Researcher: The target is coiled-coil domain-containing protein 94 from Nosema, possibly just one domain of it: MQSKGRKKSSYAPHSVRFATPFTIKCTKCGEYIVKNKRHNALKEVAVGEAFHDVQSFRFYIKCVNCKITMSIKTKPEWGEYVTEIGCVRVDKAQSEILESKESARDSLIEYEKELEALKKDVYSIMDSENYL

The starting design is an antibody Fv: VH: EVKLHQSGAELVNPGASVKISCKAPGYTFTKHSMEWVKQRPGHGLEWIGEIDPGYGVTNYNEKFKDKATFTADTSSNTAYMQLSSLTSDDSAVYYCAKGQFDYWGQGTTVTVSS VL: DIELTQSPSSMYASLGERVTITCKASQDIYNYLNWFQQKPGKSPKTLIYHATELKDGVPSRFSGSGSGQDYSLIISSLEFEDMGIYYCLQNSRYPYTFGGGTKLELK

Predicted starting complex, target first:
Amino acid sequence: MQSKGRKKSSYAPHSVRFATPFTIKCTKCGEYIVKNKRHNALKEVAVGEAFHDVQSFRFYIKCVNCKITMSIKTKPEWGEYVTEIGCVRVDKAQSEILESKESARDSLIEYEKELEALKKDVYSIMDSENYL
Amino acid sequence: EVKLHQSGAELVNPGASVKISCKAPGYTFTKHSMEWVKQRPGHGLEWIGEIDPGYGVTNYNEKFKDKATFTADTSSNTAYMQLSSLTSDDSAVYYCAKGQFDYWGQGTTVTVSS
Amino acid sequence: DIELTQSPSSMYASLGERVTITCKASQDIYNYLNWFQQKPGKSPKTLIYHATELKDGVPSRFSGSGSGQDYSLIISSLEFEDMGIYYCLQNSRYPYTFGGGTKLELK
Repeated sequence: MQSKGRKKSSYAPHSVRFATPFTIKCTKCGEYIVKNKRHNALKEVAVGEAFHDVQSFRFYIKCVNCKITMSIKTKPEWGEYVTEIGCVRVDKAQSEILESKESARDSLIEYEKELEALKKDVYSIMDSENYL
Repeated sequence: EVKLHQSGAELVNPGASVKISCKAPGYTFTKHSMEWVKQRPGHGLEWIGEIDPGYGVTNYNEKFKDKATFTADTSSNTAYMQLSSLTSDDSAVYYCAKGQFDYWGQGTTVTVSS
Repeated sequence: DIELTQSPSSMYASLGERVTITCKASQDIYNYLNWFQQKPGKSPKTLIYHATELKDGVPSRFSGSGSGQDYSLIISSLEFEDMGIYYCLQNSRYPYTFGGGTKLELK
């Protein structure tokens, strides 16, 4: 049982790190936000949308490209997330394509960082050889 | 200048397939989606789906998922829609549209004979 | 699927008249509504994005308003060239859906 001891005023919107539960597409600019990537978000209670004793929560995130506000909401009656403002849900097959590309991009970025660090190490060794 | 140009009218037999092209010069093809829309006389407009050539993904209206297949050729800035297993209900004008529907092609009339 | 209901389905109006066409969504679409004009024998032409944003090159006599489920396209002073069919489209949720259209004819 999660805490019922929070004051009603303590349900005010607050910052969280939010991993998107599915891939979404921004409805304004068409940019994709890939499933499971973490983003800064504002979390609030979706007032009037509880199912029995289970609260509905709303998460606001910004589009990484055009910065419009998007929202994703919990549906306690179904135990799932749904899109609300500024974004649409991408199906699983297309999400997997985008997830694969994101993983490959992250690996390339990490490789480039390793190469740059190696270049700095080589230059440091050359300087320490007391060349006159 | 953005100017979408679609392939010409098609007269086809029931059960056949047709492939409509949409050439899309005048913008960065890989930075915008291409939308596909069906218009039947007296039935208004229906969204078939979209392709995002830069991301390599497609998003279909479930109604058309077994009817339409989208592809794109980024070397020629051309999007394609193939319609399969054609029936009389597929007789329509089909449009491509750029991005968030800001530019439209001239339309391609498909007529399925009996 | 989100249903869009346009009203009226057709209308006659005089030159210079203020014309209002409405589009009602079956649920909140958060201003993700576009307006299009289709003249006889032509493809659709975009007039308005995001409920109120006028596309560049569209005459300023066109405007959009509304929020939630209720949206309107307004022509402040009807011109001869405004004859045609007007459609709304929601792009708030997949599948994107169109209204049934409003045929605008000049008296």

How does it sit?

Modeller: Every structure and binding effect here is predicted, not measured. I number each chain sequentially, marking binder residues HC (heavy chain) or LC (light chain); unmarked residues are the target's.

HC Glu50 and HC Asp52 form salt bridges with Lys25. In CDR-H2, HC Tyr55 and HC Val57 lie against Tyr32 and the helix carrying Leu98. The light chain covers Thr27 and the stretch from Thr83 to Val88.

Researcher: What happens with HC Ser33Phe, LC Tyr32Asn and LC Ser92Gly?

Modeller: Both serines only graze the target, while LC Tyr32 rests on Thr27 and Gly86. The step is a predicted gain and becomes the baseline. HC Phe33 contacts Lys25 and Tyr32, and LC Gly92 stays peripheral. LC Asn32 meets Ile85 and hydrogen-bonds to Thr27 and the backbone of Glu84 and Gly86. A small amide plausibly suits this exposed backbone, but the pose also shifts and HC Asp52 loses its salt bridge, so credit is uncertain.

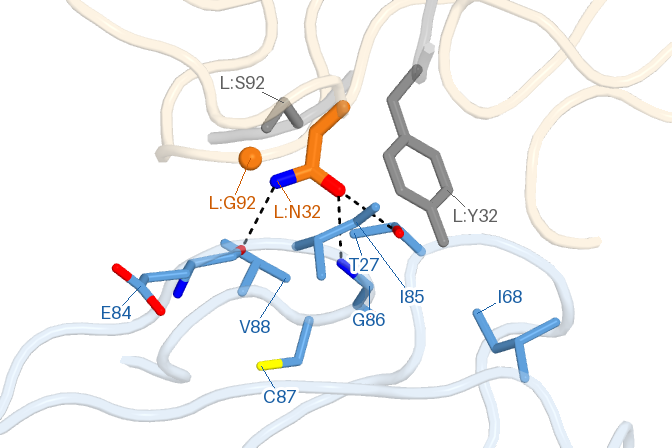
LC Tyr32Asn and LC Ser92Gly near target Thr27 and Glu84 to Val88, with old side chains gray, new ones orange and target residues blue. These views use one predicted model apiece and draw its polar contacts as dashes; only those that persist from model to model count as bonds in the text.

Researcher: And HC Val57Thr with HC Gln100Met?

Modeller: The valine sits against helix residues Gln94, Ile97 and Leu98, the glutamine against loop residues Thr27 and Lys28. The pair ranks far worse. Both replacements keep those neighbors, and the threonine adds a hydrogen bond to Gln94, so the contacts don't explain it. Perhaps a hydroxyl is costly beside hydrophobic Ile97 and Leu98.

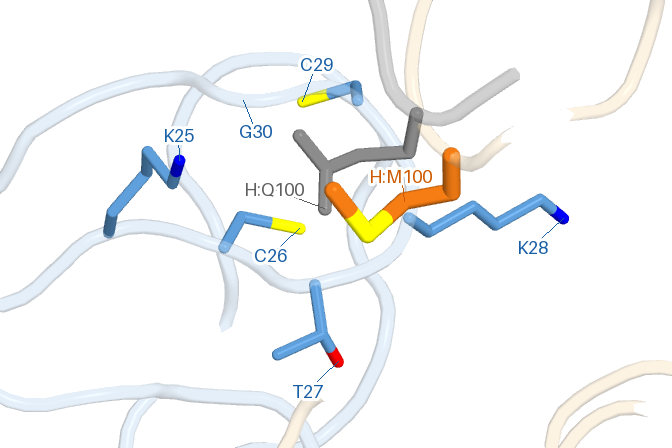
HC Gln100Met beside target Lys25 to Gly30.

Researcher: What about HC Gln100Ala, LC Tyr30Asn and LC Asn32Thr?

Modeller: HC Gln100 touches Thr27 and Lys28, LC Tyr30 touches Glu84, and LC Asn32 makes its hydrogen bonds. This is a large predicted loss, with no reliable pose to inspect. Trimming contacting side chains on both chains may remove too much support.

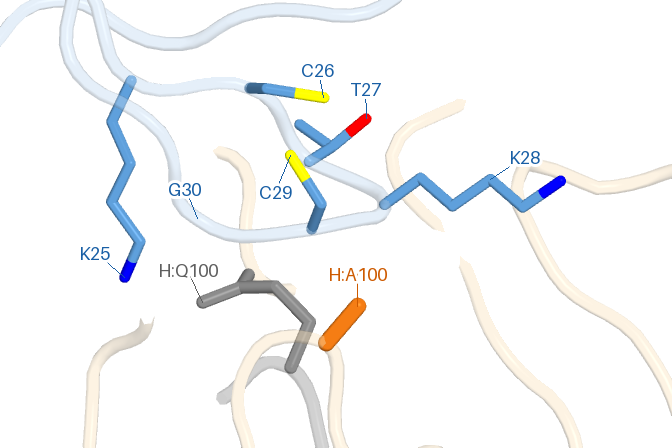
HC Gln100Ala beside target Lys25 to Gly30.

Researcher: And HC Gln100Pro, LC Gly92Asn and LC Tyr94Leu?

Modeller: Besides the glutamine's loop contacts, the glycine skims Thr83, Cys87 and Val88, and the tyrosine bonds to Lys25 and leans on Val88. The set is expected to reduce affinity greatly. Its placement is uncertain, so backbone strain from proline or crowding from asparagine is only a guess.

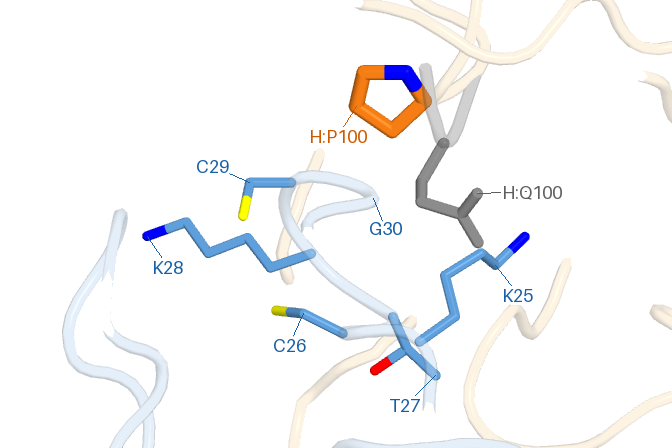
HC Gln100Pro with target Lys25 to Gly30.

Researcher: How do HC Phe33Glu, LC Tyr30His and LC His50Thr fare?

Modeller: HC Phe33 contacts Lys25 and Tyr32, LC Tyr30 contacts Glu84, and LC His50 bonds to Thr27 and touches Ile68. The step ranks worse. The glutamate gains a salt bridge to Lys25 and LC His30 keeps Glu84, but LC Thr50 hardly reaches the target. LC Tyr49 also loses Lys28, and LC Asn32 loses Ile85. Looser light-chain packing may outweigh the new charge pair.

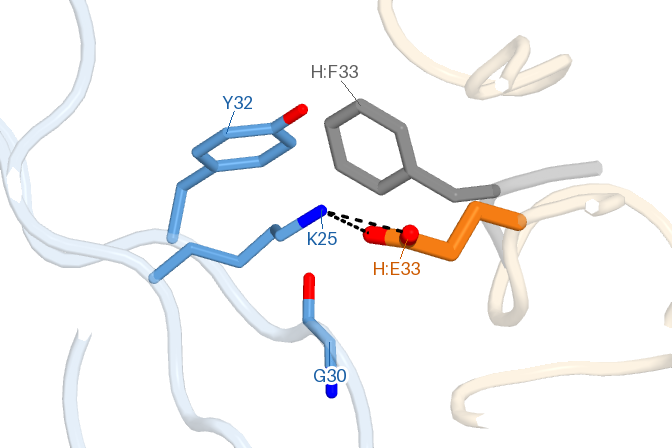
HC Phe33Glu near target Lys25, Gly30 and Tyr32.

Researcher: What of HC Thr58Ser with LC Asn91Gly?

Modeller: The threonine's backbone bonds to Gln94, while the asparagine lies against Thr27 and bonds to its backbone. The pair is computed to be strongly unfavorable. Serine preserves the Gln94 bond, but glycine gives up the hold on Thr27, which seems the likelier cause. HC Val57 also loses Leu98, and LC Tyr49 its bond to Lys28.

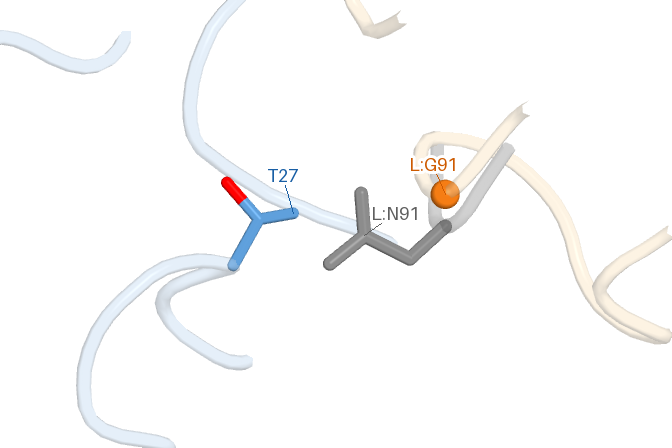
LC Asn91Gly beside target Thr27.

Researcher: And HC Val57Leu, HC Gln100Pro and LC Arg93Asp?

Modeller: The valine meets the helix, the glutamine meets Thr27 and Lys28, and the arginine hydrogen-bonds to Thr83. These are predicted to be highly deleterious together. Leucine keeps the helix contacts, but proline retains only Lys28 and aspartate leaves Thr83. Bonds from LC Tyr49 to Lys28 and LC Asn91 to Thr27 disappear too, suggesting a disturbed grip on that loop.

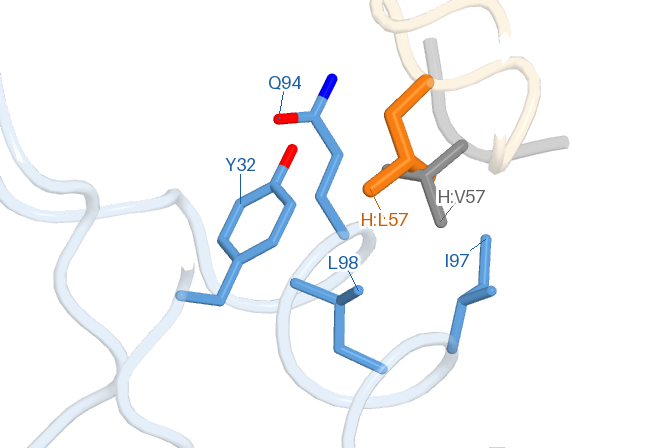
HC Val57Leu among target Tyr32, Gln94, Ile97 and Leu98.

Researcher: What about HC Phe33Ser with LC Arg93Val?

Modeller: The phenylalanine covers Lys25 and Tyr32, and the arginine has its Thr83 bonds. The pair is expected to enhance affinity and is carried forward. Neither new side chain makes much contact. However, HC Glu35 gains a salt bridge to Lys25 as LC Tyr94 loses its bond there, HC Tyr55 bonds to Glu102, and HC Gln100 reaches Gly30. Removing the ring may let Lys25 settle among acidic partners, and the Thr83 bonds appear dispensable.

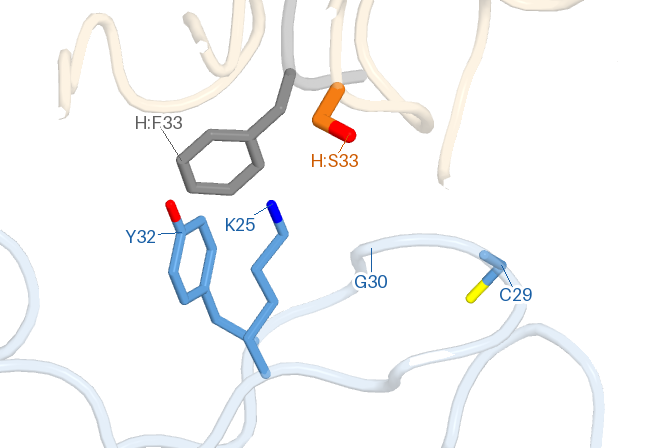
HC Phe33Ser near target Lys25, Cys29, Gly30 and Tyr32.

Researcher: How about HC Gly54Tyr, HC Val57Thr and HC Gln100Met?

Modeller: The glycine has no stable contact, the valine meets the helix, and the glutamine touches Thr27, Lys28 and Gly30. This ranks far worse than the baseline. Tyrosine bonds to Arg105, threonine bonds to Gln94, and methionine stays on the loop, while LC Tyr96 loses a bond to Lys25. The contacts offer no clear cause, though the threonine again accompanies a loss.

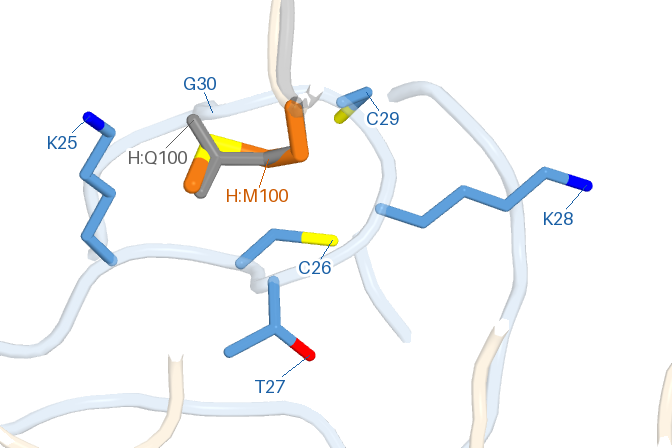
HC Gln100Met alongside target Lys25 to Gly30.

Researcher: And HC Asp52Leu with HC Tyr55Phe?

Modeller: Both original residues touch Tyr32. HC Tyr55 also lies along Leu98, Lys101 and Arg105, hydrogen-bonding to Glu102 and Arg105. The result is a large predicted loss. Leucine keeps Tyr32, but phenylalanine retains only Leu98 and Lys101. The missing hydroxyl probably matters on this charged helix face, although the leucine could contribute.

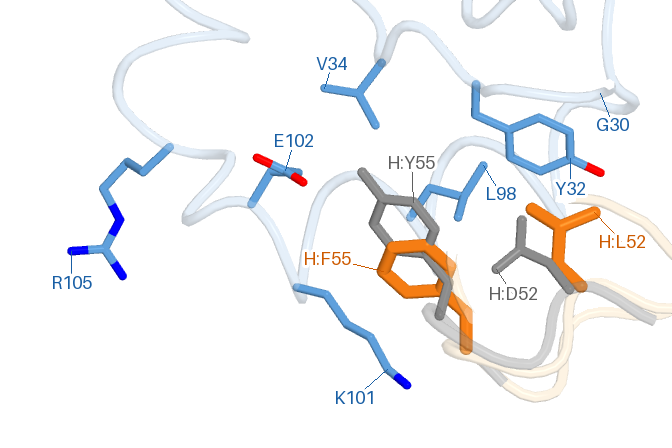
HC Tyr55Phe and HC Asp52Leu near target Tyr32, Leu98, Lys101, Glu102 and Arg105.

Researcher: What do HC Gly54Tyr, HC Gln100Met and LC Tyr94Ile do?

Modeller: The glycine lacks a steady partner, the glutamine lies on the loop, and LC Tyr94 meets Val88. They are computed to be very unfavorable. The new tyrosine reaches Arg105, the other two preserve their contacts, and LC Tyr96 trades its Lys25 bond for contact with Val88. That explains little, but both steps replacing HC Gly54 lose, so its backbone flexibility may matter.

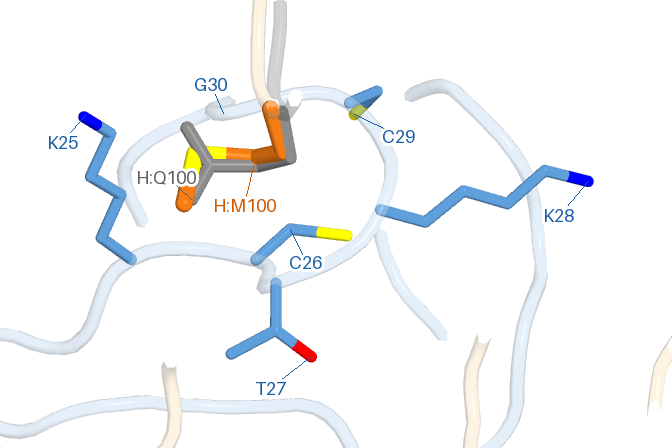
HC Gln100Met with target Lys25 to Gly30.

Researcher: And HC Tyr55Glu with HC Gln100Ile?

Modeller: The tyrosine spans Tyr32 and the helix, and the glutamine covers Thr27, Lys28 and Gly30. The pair is expected to reduce affinity sharply. Glutamate keeps only Leu98 and the backbone bond to Lys101, forming no salt bridge despite the basic residues nearby. Isoleucine loses Gly30, and light-chain contacts with Lys28 and Ile68 diminish. Losing the ring's broad coverage is a likely contributor.

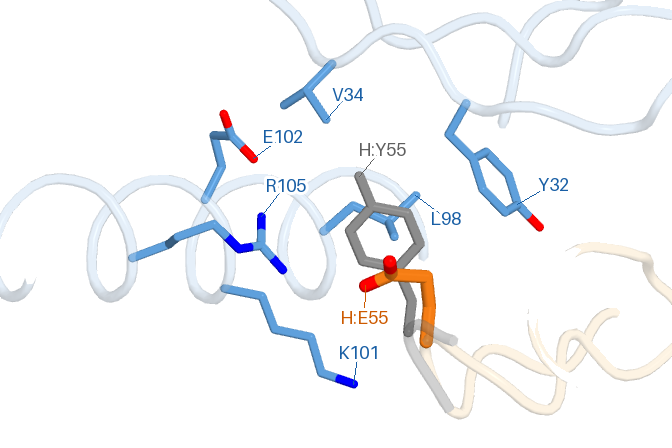
HC Tyr55Glu near target Tyr32, Leu98, Lys101, Glu102 and Arg105.

Researcher: What about HC His32Asn, HC Gln100Met and LC His50Leu?

Modeller: HC His32 brushes Cys29 and Asn65, HC Gln100 has the same loop contacts, and LC His50 bonds to Thr27 and touches Ile68. This step is predicted to be beneficial and becomes the baseline. Methionine covers Thr27 through Gly30, leucine keeps Ile68 without the Thr27 bond, and asparagine has no lasting contact. LC Asn31 reaches Ile85, and HC Ser33 replaces LC Tyr96 in bonding to Lys25. Better nonpolar packing may be responsible, but the methionine also appears in losing steps and cannot take the credit alone.

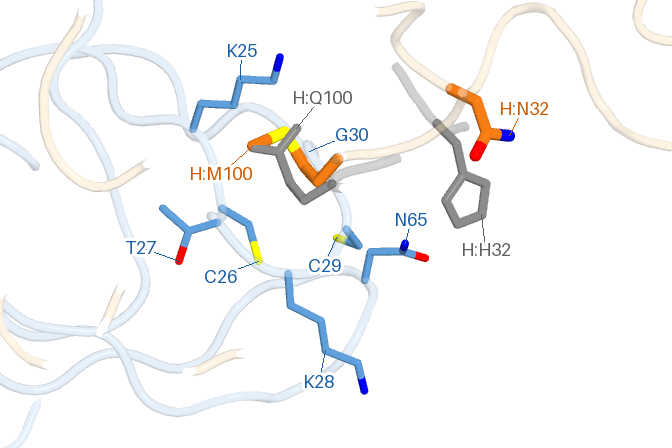
HC Gln100Met and HC His32Asn with target Lys25 to Gly30 and Asn65.

Researcher: And HC Tyr55Gly with HC Gly99Ser?

Modeller: The tyrosine still links Tyr32 with the helix, while HC Gly99 skims Lys28 and Cys29. The pair ranks far worse. Serine bonds to the Cys29 backbone, but HC Gly55 scarcely meets the helix, HC Met100 loses Cys29 and Gly30, and LC Asn32 no longer packs against Thr27. Removing the ring probably costs most, and the serine may displace its neighbor.

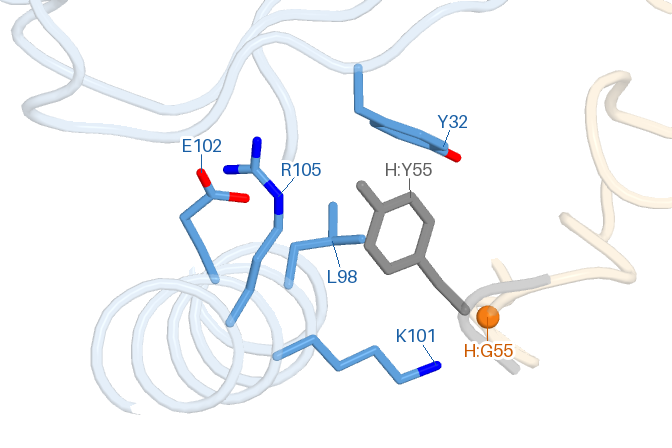
HC Tyr55Gly near target Tyr32, Leu98, Lys101, Glu102 and Arg105.

Researcher: Which design is best overall?

Modeller: The one carrying the mutations HC His32Asn, HC Gln100Met, LC Tyr32Asn, LC His50Leu, LC Ser92Gly and LC Arg93Val. It ranks far better than the start, with a confidently predicted interface: VH: EVKLHQSGAELVNPGASVKISCKAPGYTFTKNSMEWVKQRPGHGLEWIGEIDPGYGVTNYNEKFKDKATFTADTSSNTAYMQLSSLTSDDSAVYYCAKGMFDYWGQGTTVTVSS VL: DIELTQSPSSMYASLGERVTITCKASQDIYNNLNWFQQKPGKSPKTLIYLATELKDGVPSRFSGSGSGQDYSLIISSLEFEDMGIYYCLQNGVYPYTFGGGTKLELK

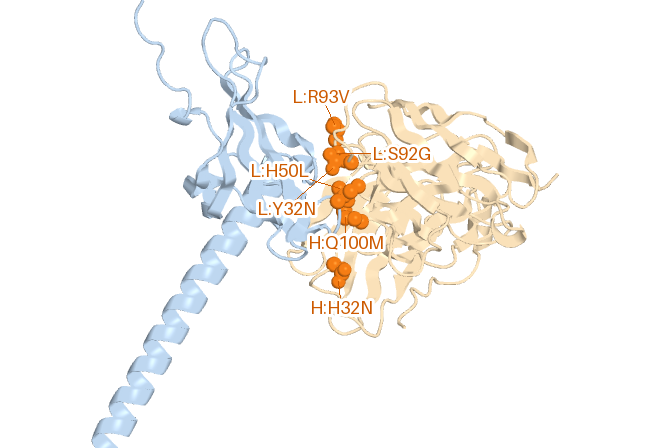
The final complex, with the target pale blue, the binder pale orange and side chains that differ from the start as orange spheres.

Researcher: What does this target want from a binder?

Modeller: The predictions favor acidic partners for Lys25, HC Glu35 and HC Glu50, with small HC Ser33 nearby. On the helix, they favor the ring and hydroxyl of HC Tyr55 and the compact, nonpolar HC Val57. The Thr27 to Gly30 loop suits a long, flexible side chain such as HC Met100, with hydrogen bonds from LC Asn91 and LC Tyr49. LC Asn32 supplies an amide for the backbone of Glu84 and Gly86, while LC Leu50 and LC Tyr94 cover Ile68 and Val88.

They disfavor replacing HC Gly54, HC Tyr55, HC Val57, LC Asn91 or LC Tyr94, and putting alanine, proline or isoleucine at HC position 100. Every step combines mutations, so these preferences remain inferences. Avoid trading established packing for an extra hydrogen bond or salt bridge, an exchange that repeatedly accompanies predicted losses.